Q: A lysine near the end of the target's chain lies against three phenylalanines of the binder, a nanobody. The target is small ribosomal subunit protein bS16 from Myxococcia.

Target sequence: MVRVRMTRKGTSKRSFFRIVVADERSPRDGRFIEQVGWYDPLPNPAKVKLNLERYRHWLKVGARPTETVAQIAKRYEKALSAAKQ

Starting nanobody: EVQLVESGGGLVQAGGFLRLSCELRGSTISDYFIAWFRQAPGKEREFVAGMLSDGLSEEFVKGRFTISRDNAKSTVYLQMSSLKPEDTAIYFCARIELVFGSGDIVAEVYWGRGTQVTVSS

Here is the predicted structure of the unmutated complex.
């Protein structure tokens, strides 16, 4: 099963998270098929980016997001829609 | 600091065309949503067109306006055609970044000062 999940990337002094499409059996921080976003907790406010086109494509072809990714994506879509109003 | 500078506005007759430019200073345009909004007198600011960071664009004025970008120049364009008097407005570009704030994801918007477009009948 293909998942959309967060993985940690960065140095011991700076955490950075990728939102990636990966095989469910892959280690969390292991190889992945495609990066579709990122989360950077260090700035204030914390920054987030999601490529909605690629995210939606992967969901359409059967990838399942983790609960955390699904919540981020829902909030991201809501905020983007509101910004266009 | 991030600064957005619009240009290309002016007076044009109905049916004409204009190309607006938005130069981002102090920022790249990759990884951000860049959009054009407009505000006519006495009306709320409204979304006109937007471009996702991956080059995907959204068209809103029924195929009359096209958004494009030049990453090397940090510039986004709004090509306006078949202009009508109701298109008369101040046109603003915006860099929109979605961030975690106030317990949710919210938009952080950097606005330009705007450029006036006036379409005479």
């Amino acid at each position: 099963m293909v998942r959309v999940r967060m993985t940690r990337k960065g140095t011991s002094k700076r955490s950075f998270f990728r939102i990636v499409v990966a095989d469910e059996r892959s280690p969390r921080d292991g190889r992945f098929i495609e990066q579709v976003g990122w989360y950077d907790p260090l700035p204030n406010p914390a920054k987030v980016k999601l490529n909605l086109e690629r995210y939606r494509h992967w969901l359409k072809v059967g990838a399942r997001p983790t609960e955390t990714v699904a919540q981020i994506a829902k909030r991201y879509e809501k905020a983007l829609s509101a910004a266009k109003q | 600091e991030v600064q957005l500078v619009e240009s290309g506005g002016g007076l044009v007759q109905a049916g004409g065309f204009l190309r607006l430019s938005c130069e981002l200073r102090g920022s790249t345009i990759s990884d951000y949503f860049i959009a054009w909004f407009r505000q006519a007198p006495g009306k709320e600011r409204e979304f006109v067109a937007g471009m996702l960071s991956d080059g995907l664009s959204e068209e809103f004025v029924k195929g009359r306006f096209t958004i494009s970008r030049d990453n090397a120049k940090s510039t986004v364009y709004l090509q306006m055609s078949s202009l009508k008097p109701e298109d008369t407005a101040i046109y603003f570009c915006a860099r929109i970044e979605l961030v975690f704030g106030s317990g949710d994801i919210v938009a952080e918007v950097y606005w330009g000062r705007g450029t006036q477009v006036t379409v005479s009948s």

What surrounds that lysine?

A: The structures and binding changes here all come from computation, not experiment. Numbering runs sequentially along each chain rather than by an antibody scheme. The lysine is target Lys84, which meets binder Phe33, Phe37 and Phe47 and forms a salt bridge with binder Glu58. The binder's CDR3 loop covers the target's helical face from Ile72 to Ala83 and a loop and strand from Pro45 to Val48, while CDR2 reaches target Lys49 and Glu53.

Q: What happens in round one, with Leu52Met and Val99Ser in the binder?

A: Leu52 in CDR2 grazes target Leu80, and Val99 in CDR3 rests on target Pro45. The pair is predicted to impair binding. The variant cannot be placed reliably, so its contacts are unknown. Serine may be a poor partner for proline's nonpolar ring, but either mutation could be responsible.

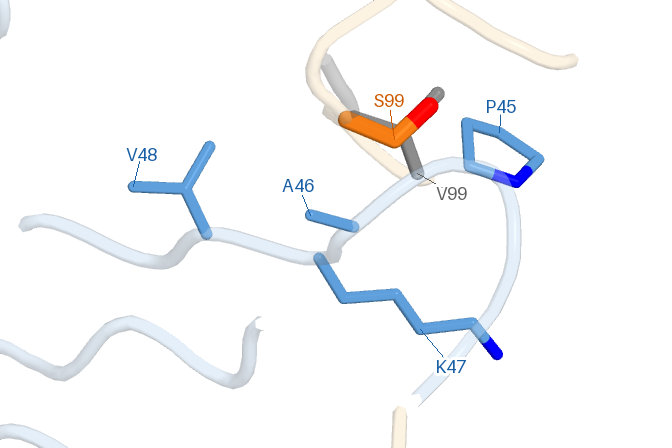
Val99Ser beside target Pro45 to Val48, with the old side chain gray, the new one orange and target residues blue. These views use one predicted model apiece and draw its polar contacts as dashes; the discussion ignores those that don't recur across predictions.

Q: And Gly103Asn with Asp104Glu, both in CDR3?

A: Gly103 brushes target Arg75, and Asp104 forms a salt bridge with it. Predicted binding is far weaker, and no dependable arrangement emerges. Since the negative charge is kept, the loop may need glycine's flexibility or aspartate's shorter reach.

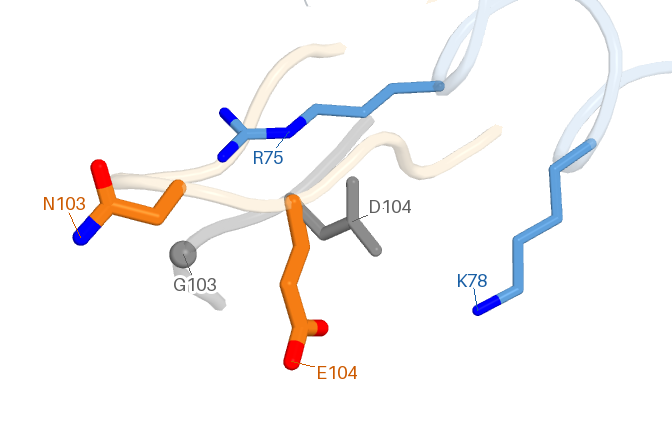
Gly103Asn and Asp104Glu, laid onto the earlier design's pose, near target Arg75 and Lys78.

Q: What about Ile96Met alone?

A: Ile96 in CDR3 sits against target Ala83. The mutation is predicted to diminish binding. Where methionine settles is uncertain, but a compact, branched side chain may suit this spot better than a long, flexible one.

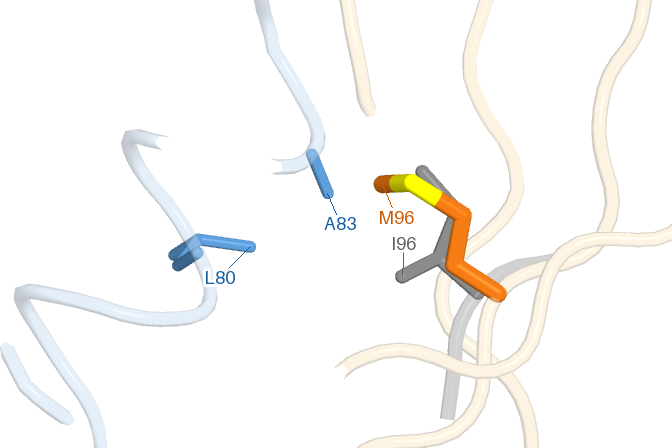
Ile96Met near target Leu80 and Ala83.

Q: How does Val99Tyr fare?

A: It replaces the valine on target Pro45, and the result is a poorer predicted binder. There is no trustworthy geometry to inspect, though the aromatic ring may be too bulky here.

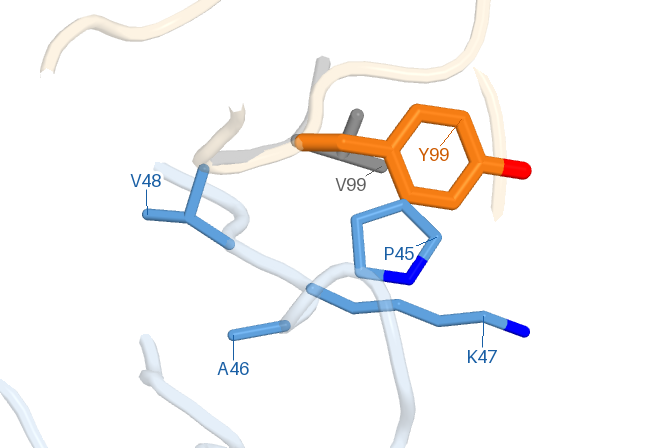
Val99Tyr beside target Pro45, Ala46, Lys47 and Val48.

Q: What do Glu97Gln and Phe100Ile do in CDR3?

A: Glu97 lies along target Lys47 and forms a salt bridge with it. Phe100 touches target Tyr39, Ala46, Val48 and Ile72, and its backbone hydrogen-bonds to that of Ala46. Together the mutations bring a predicted loss, with the new contacts unresolved. Removing the charge, reshaping the hydrophobic side chain, or both could account for it.

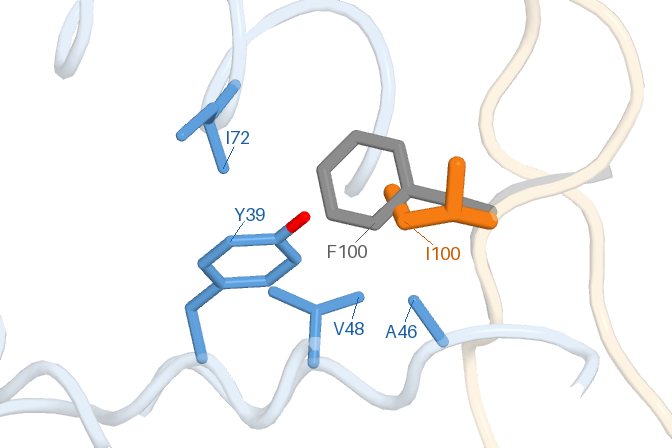
Phe100Ile, laid onto the earlier design's pose, among target Tyr39, Ala46, Val48 and Ile72.

Q: And Ile34Met in CDR1?

A: Ile34 has no consistent contact with the target, and predicted binding is essentially unchanged. Methionine makes none either, which probably explains the indifference. The starting design remains the current lead.

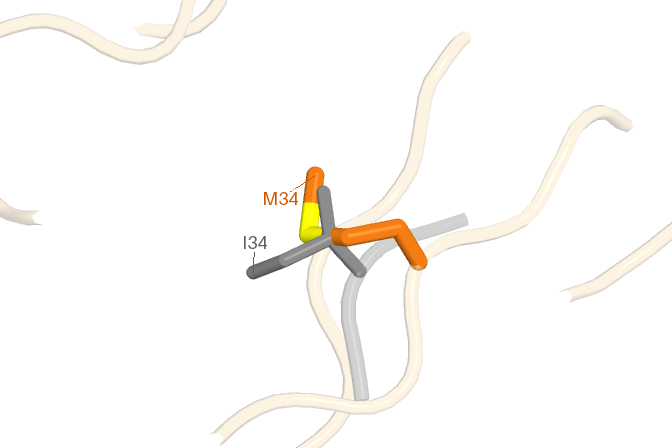
Ile34Met, with no target residue near enough to be drawn.

Q: Round seven combines Leu52Asp and Leu98Ile. What follows?

A: Leu52 only skims target Leu80, while Leu98 in CDR3 presses against target Tyr76, Ala79 and Leu80. The pair is predicted to improve binding, and this variant becomes the current lead.

Asp52 forms a salt bridge with target Lys49. Ile98 keeps the helix contacts and adds both packing and a backbone hydrogen bond with target Val48. Meanwhile, binder Ser53 loses its hydrogen bond to target Lys49, and binder Ile105 leaves target Val48 and Tyr76. The new charge pair and backbone bond plausibly outweigh those losses, though neither mutation can be credited alone.

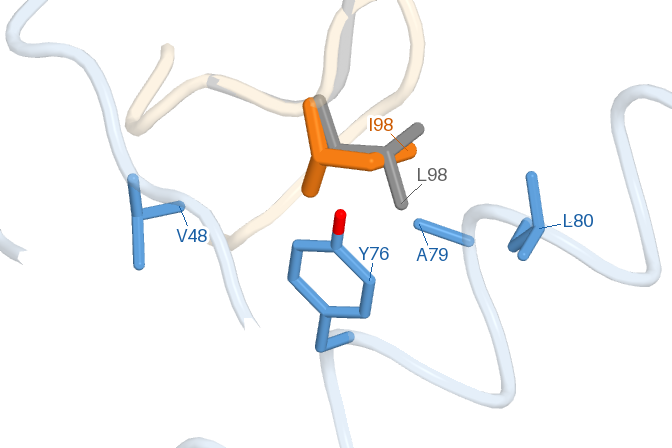
Leu98Ile among target Val48, Tyr76, Ala79 and Leu80.

Q: On that design, what about Ile98Tyr with Val99Leu?

A: Ile98 spans the target's Val48 and helix, and Val99 still rests on target Pro45. The predicted loss is large. The complex is too uncertain to describe, but enlarging two adjacent side chains may crowd the loop out of position.

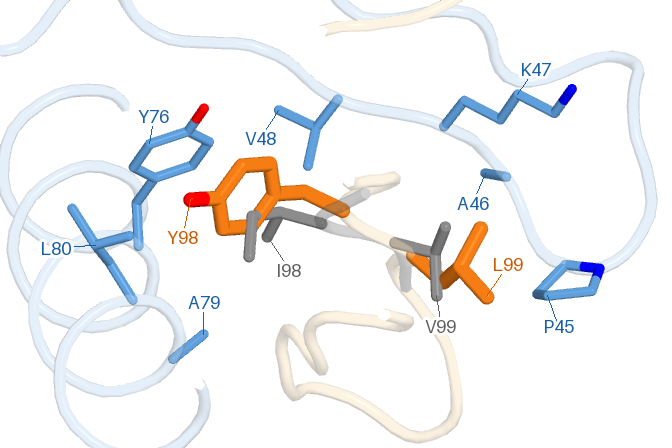
Ile98Tyr and Val99Leu near target Pro45 to Val48, Tyr76, Ala79 and Leu80.

Q: What does Ile105Leu do?

A: In the current lead, this CDR3 isoleucine contacts target Ile72 and Arg75. The mutation is predicted to boost binding and is carried forward. Leu105 keeps target Arg75 and trades Ile72 for Val48 and Tyr76. The two side chains are the same size, so the benefit likely comes from shape, as leucine branches farther from the backbone.

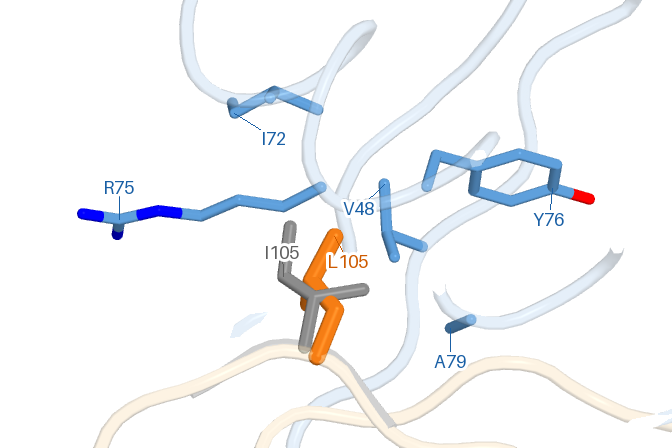
Ile105Leu among target Val48, Ile72, Arg75, Tyr76 and Ala79.

Q: And Ile98Gly with Val109Ile?

A: Ile98 touches target Val48, Tyr76, Ala79 and Leu80, whereas Val109 in CDR3 hardly reaches target Ala83. Predicted binding is weaker. Gly98 retains the backbone bond to target Val48 but none of the packing, and Ile109 stays marginal. Binder Phe37 also leaves target Lys84. New contacts from binder Asp31, Asp52 and Ile96 to target Trp38, Asn51 and Leu80, respectively, apparently fail to compensate. The missing side chain at 98 is the likelier cause.

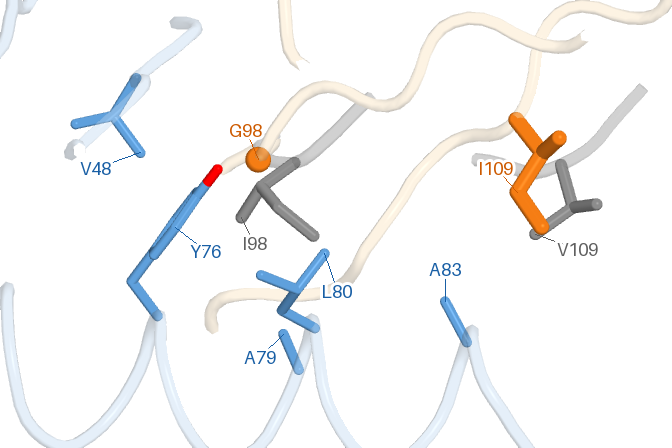
Ile98Gly and Val109Ile near target Val48, Tyr76, Ala79, Leu80 and Ala83.

Q: How do Leu56Thr and Phe100Leu turn out?

A: Leu56 in CDR2 leans on target Glu53. Phe100 now contacts target Tyr39, Ala46 and Val48, with its backbone bond to Ala46 intact. The variant is a better predicted binder and takes over as the current lead.

Thr56 only grazes target Glu53, and Leu100 keeps just the backbone bond. Binder Ser53 regains its hydrogen bond to target Lys49, while binder Ile98 and Leu105 stop packing against target Val48. With so much packing gone, the contacts do not readily explain the gain. A small polar residue may simply suit the charged surface beside position 56 better than leucine does.

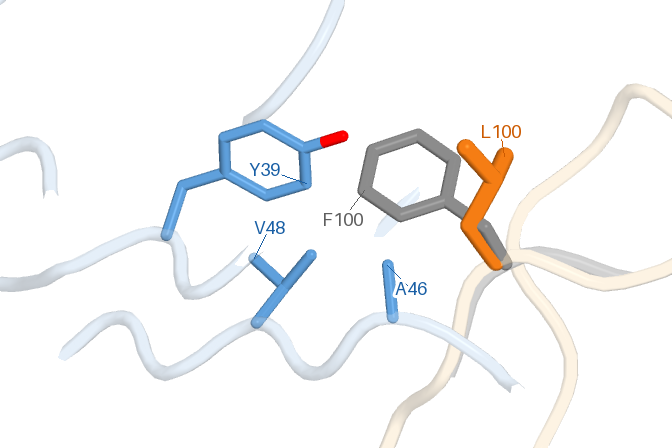
Phe100Leu near target Tyr39, Ala46 and Val48.

Q: What comes of Asp31Ser and Asp54Glu in round twelve?

A: Asp31 in CDR1 lightly touches target Lys49, and Asp54 in CDR2 both packs against and hydrogen-bonds to target Asn51. These mutations are predicted to impair binding. Ser31 remains peripheral, Glu54 keeps the packing without the hydrogen bond, and binder Glu97 loses its packing against target Lys47. Glutamate's extra carbon may carry the carboxylate past its partner.

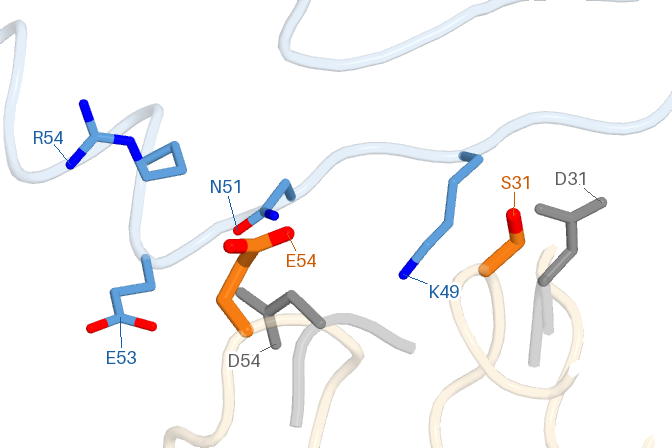
Asp31Ser and Asp54Glu near target Lys49, Asn51, Glu53 and Arg54.

Q: And Phe33Lys by itself?

A: Phe33 in CDR1 lies against target Leu80 and Lys84. The mutation is predicted to diminish binding sharply. Lys33 holds on to target Leu80 but loses Lys84, and binder Ile96 comes away from target Ala83. An aromatic ring can cover the hydrocarbon stem of the target's lysine, whereas another lysine probably offers less surface and repels it.

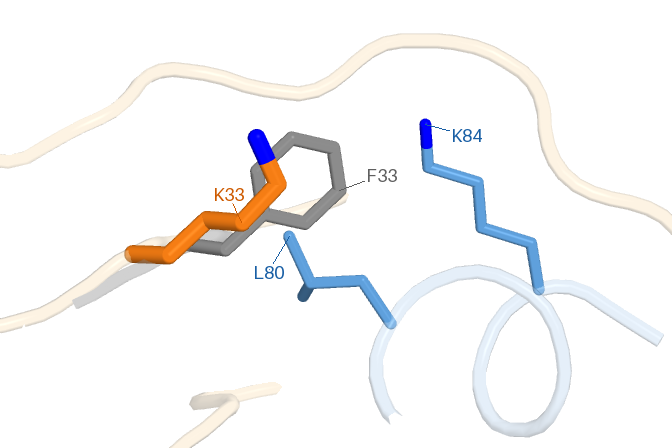
Phe33Lys beside target Leu80 and Lys84.

Q: What if Val99Tyr comes with Ile96Leu?

A: Val99 and Ile96 meet target Pro45 and Ala83, respectively. This is a far poorer predicted binder. Tyr99 touches target Pro45 and Lys47, while Leu96 leaves target Ala83 and merely brushes Leu80. Binder Leu105 regains target Val48, but binder Ser53 and Asp54 lose their hydrogen bonds, and binder Glu97 no longer packs against target Lys47. Tyrosine may disturb its neighbours, consistent with its predicted loss when tried alone, and leucine may add to the cost.

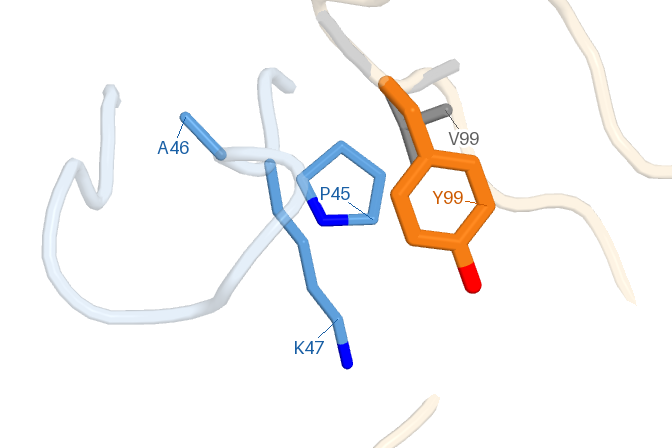
Val99Tyr beside target Pro45, Ala46 and Lys47.

Q: What about Ile98Pro with Leu105Phe?

A: Ile98 bonds to the backbone of target Val48 and covers target Tyr76, Ala79 and Leu80. Leu105 contacts target Arg75 and Tyr76. Predicted binding is much weaker.

Pro98 keeps the helix packing but loses the backbone bond, and Phe105 adds target Val48 and Ile72. Contacts shift elsewhere too: binder Asp31 gains a backbone hydrogen bond to target Lys49, for example, while binder Asp54 loses its bond to target Asn51. Proline has no amide hydrogen to donate and constrains the loop, making it a plausible cause, although phenylalanine's bulk may contribute.

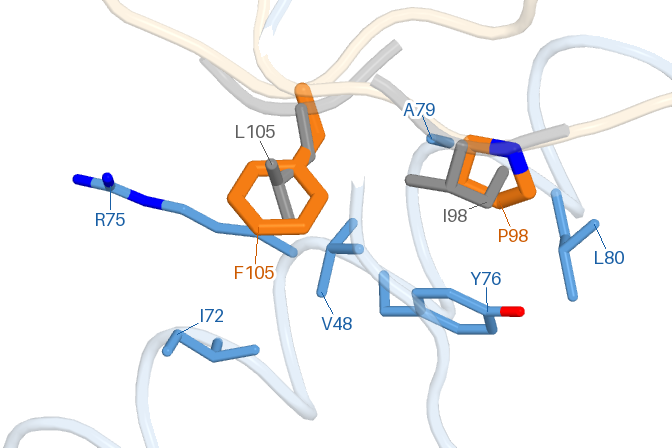
Ile98Pro and Leu105Phe among target Val48, Ile72, Arg75, Tyr76, Ala79 and Leu80.

Q: How do Thr56Asp and Leu100Phe fare?

A: Thr56 just reaches target Glu53, and Leu100 bonds to the backbone of target Ala46. The outcome is a predicted loss. Phe100 recovers target Tyr39, Ala46 and Val48, and binder Ile98 and Leu105 again pack against that valine. However, Asp56 puts a negative charge against target Glu53, and binder Ser53 loses its bond to target Lys49. Repulsion may outweigh the restored packing, so this round does not establish that leucine beats phenylalanine.

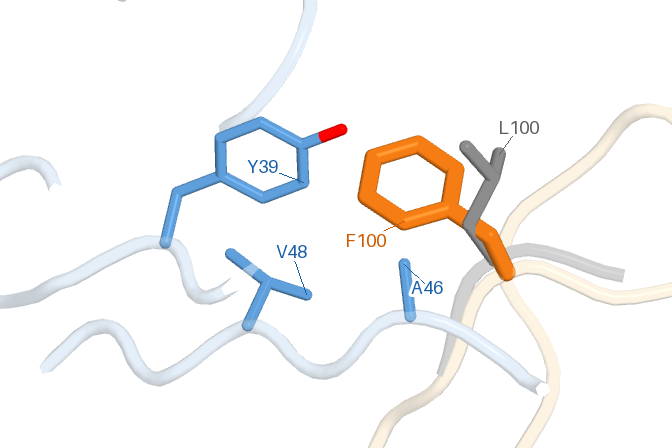
Leu100Phe near target Tyr39, Ala46 and Val48.

Q: And Glu58Lys with Asp104Asn?

A: Glu58 in CDR2 and Asp104 form salt bridges with target Lys84 and Arg75, respectively. The pair is predicted to impair binding. Both bridges disappear: Lys58 lies near the similarly charged target Arg56, and Asn104 scarcely meets target Arg75. Binder Ser53 also loses its hydrogen bond. Poorer charge matching is the likely reason, though each mutation's share is unknown.

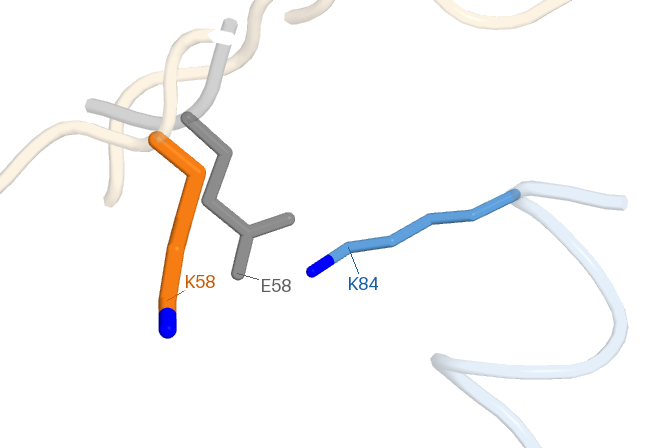
Glu58Lys with target Lys84.

Q: Which design is best overall?

A: It is the current lead from round eleven, carrying Leu52Asp, Leu56Thr, Leu98Ile, Phe100Leu and Ile105Leu. Its predicted binding is far stronger than the starting design's, and its interface is modelled with confidence.

Final nanobody: EVQLVESGGGLVQAGGFLRLSCELRGSTISDYFIAWFRQAPGKEREFVAGMDSDGTSEEFVKGRFTISRDNAKSTVYLQMSSLKPEDTAIYFCARIEIVLGSGDLVAEVYWGRGTQVTVSS

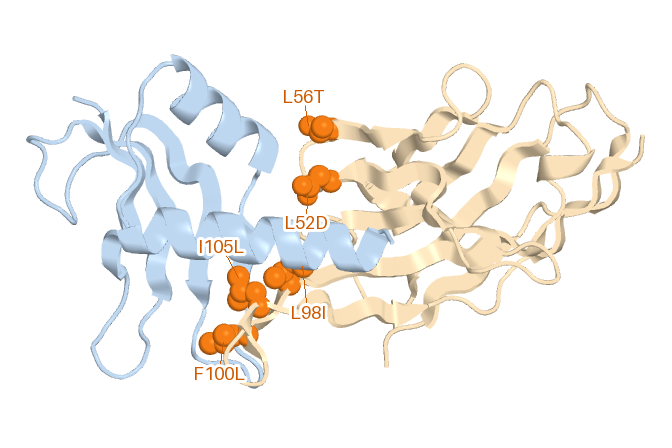
The whole final complex, with the target pale blue, the binder pale orange and side chains that differ from the start as orange spheres.

Q: So what does this target want from a binder?

A: The predictions favor a closely fitted hydrophobic centre edged with acidic residues. Binder Ile96, Ile98 and Leu105 cover the target's helix, Val99 rests on target Pro45, and binder Phe33, Phe37 and Phe47 gather around target Lys84. The binder's backbone at 98 and 100 bonds to target Val48 and Ala46.

Around that centre, binder Asp52, Glu58, Glu97 and Asp104 pair with target Lys49, Lys84, Lys47 and Arg75, respectively. Short polar side chains at binder 53 and 54 supply hydrogen bonds, and a small neutral one appears to suit 56.

The predictions argue against lysine at binder 33, methionine at 96 and tyrosine at 99. Less directly, because those mutations come in pairs, they discourage glycine, proline or tyrosine at 98, neutralizing the salt bridges, and putting an acid at 56 or a base at 58. Extra packing alone is a poor guide, since several variants that gain it while losing hydrogen bonds are poorer predicted binders.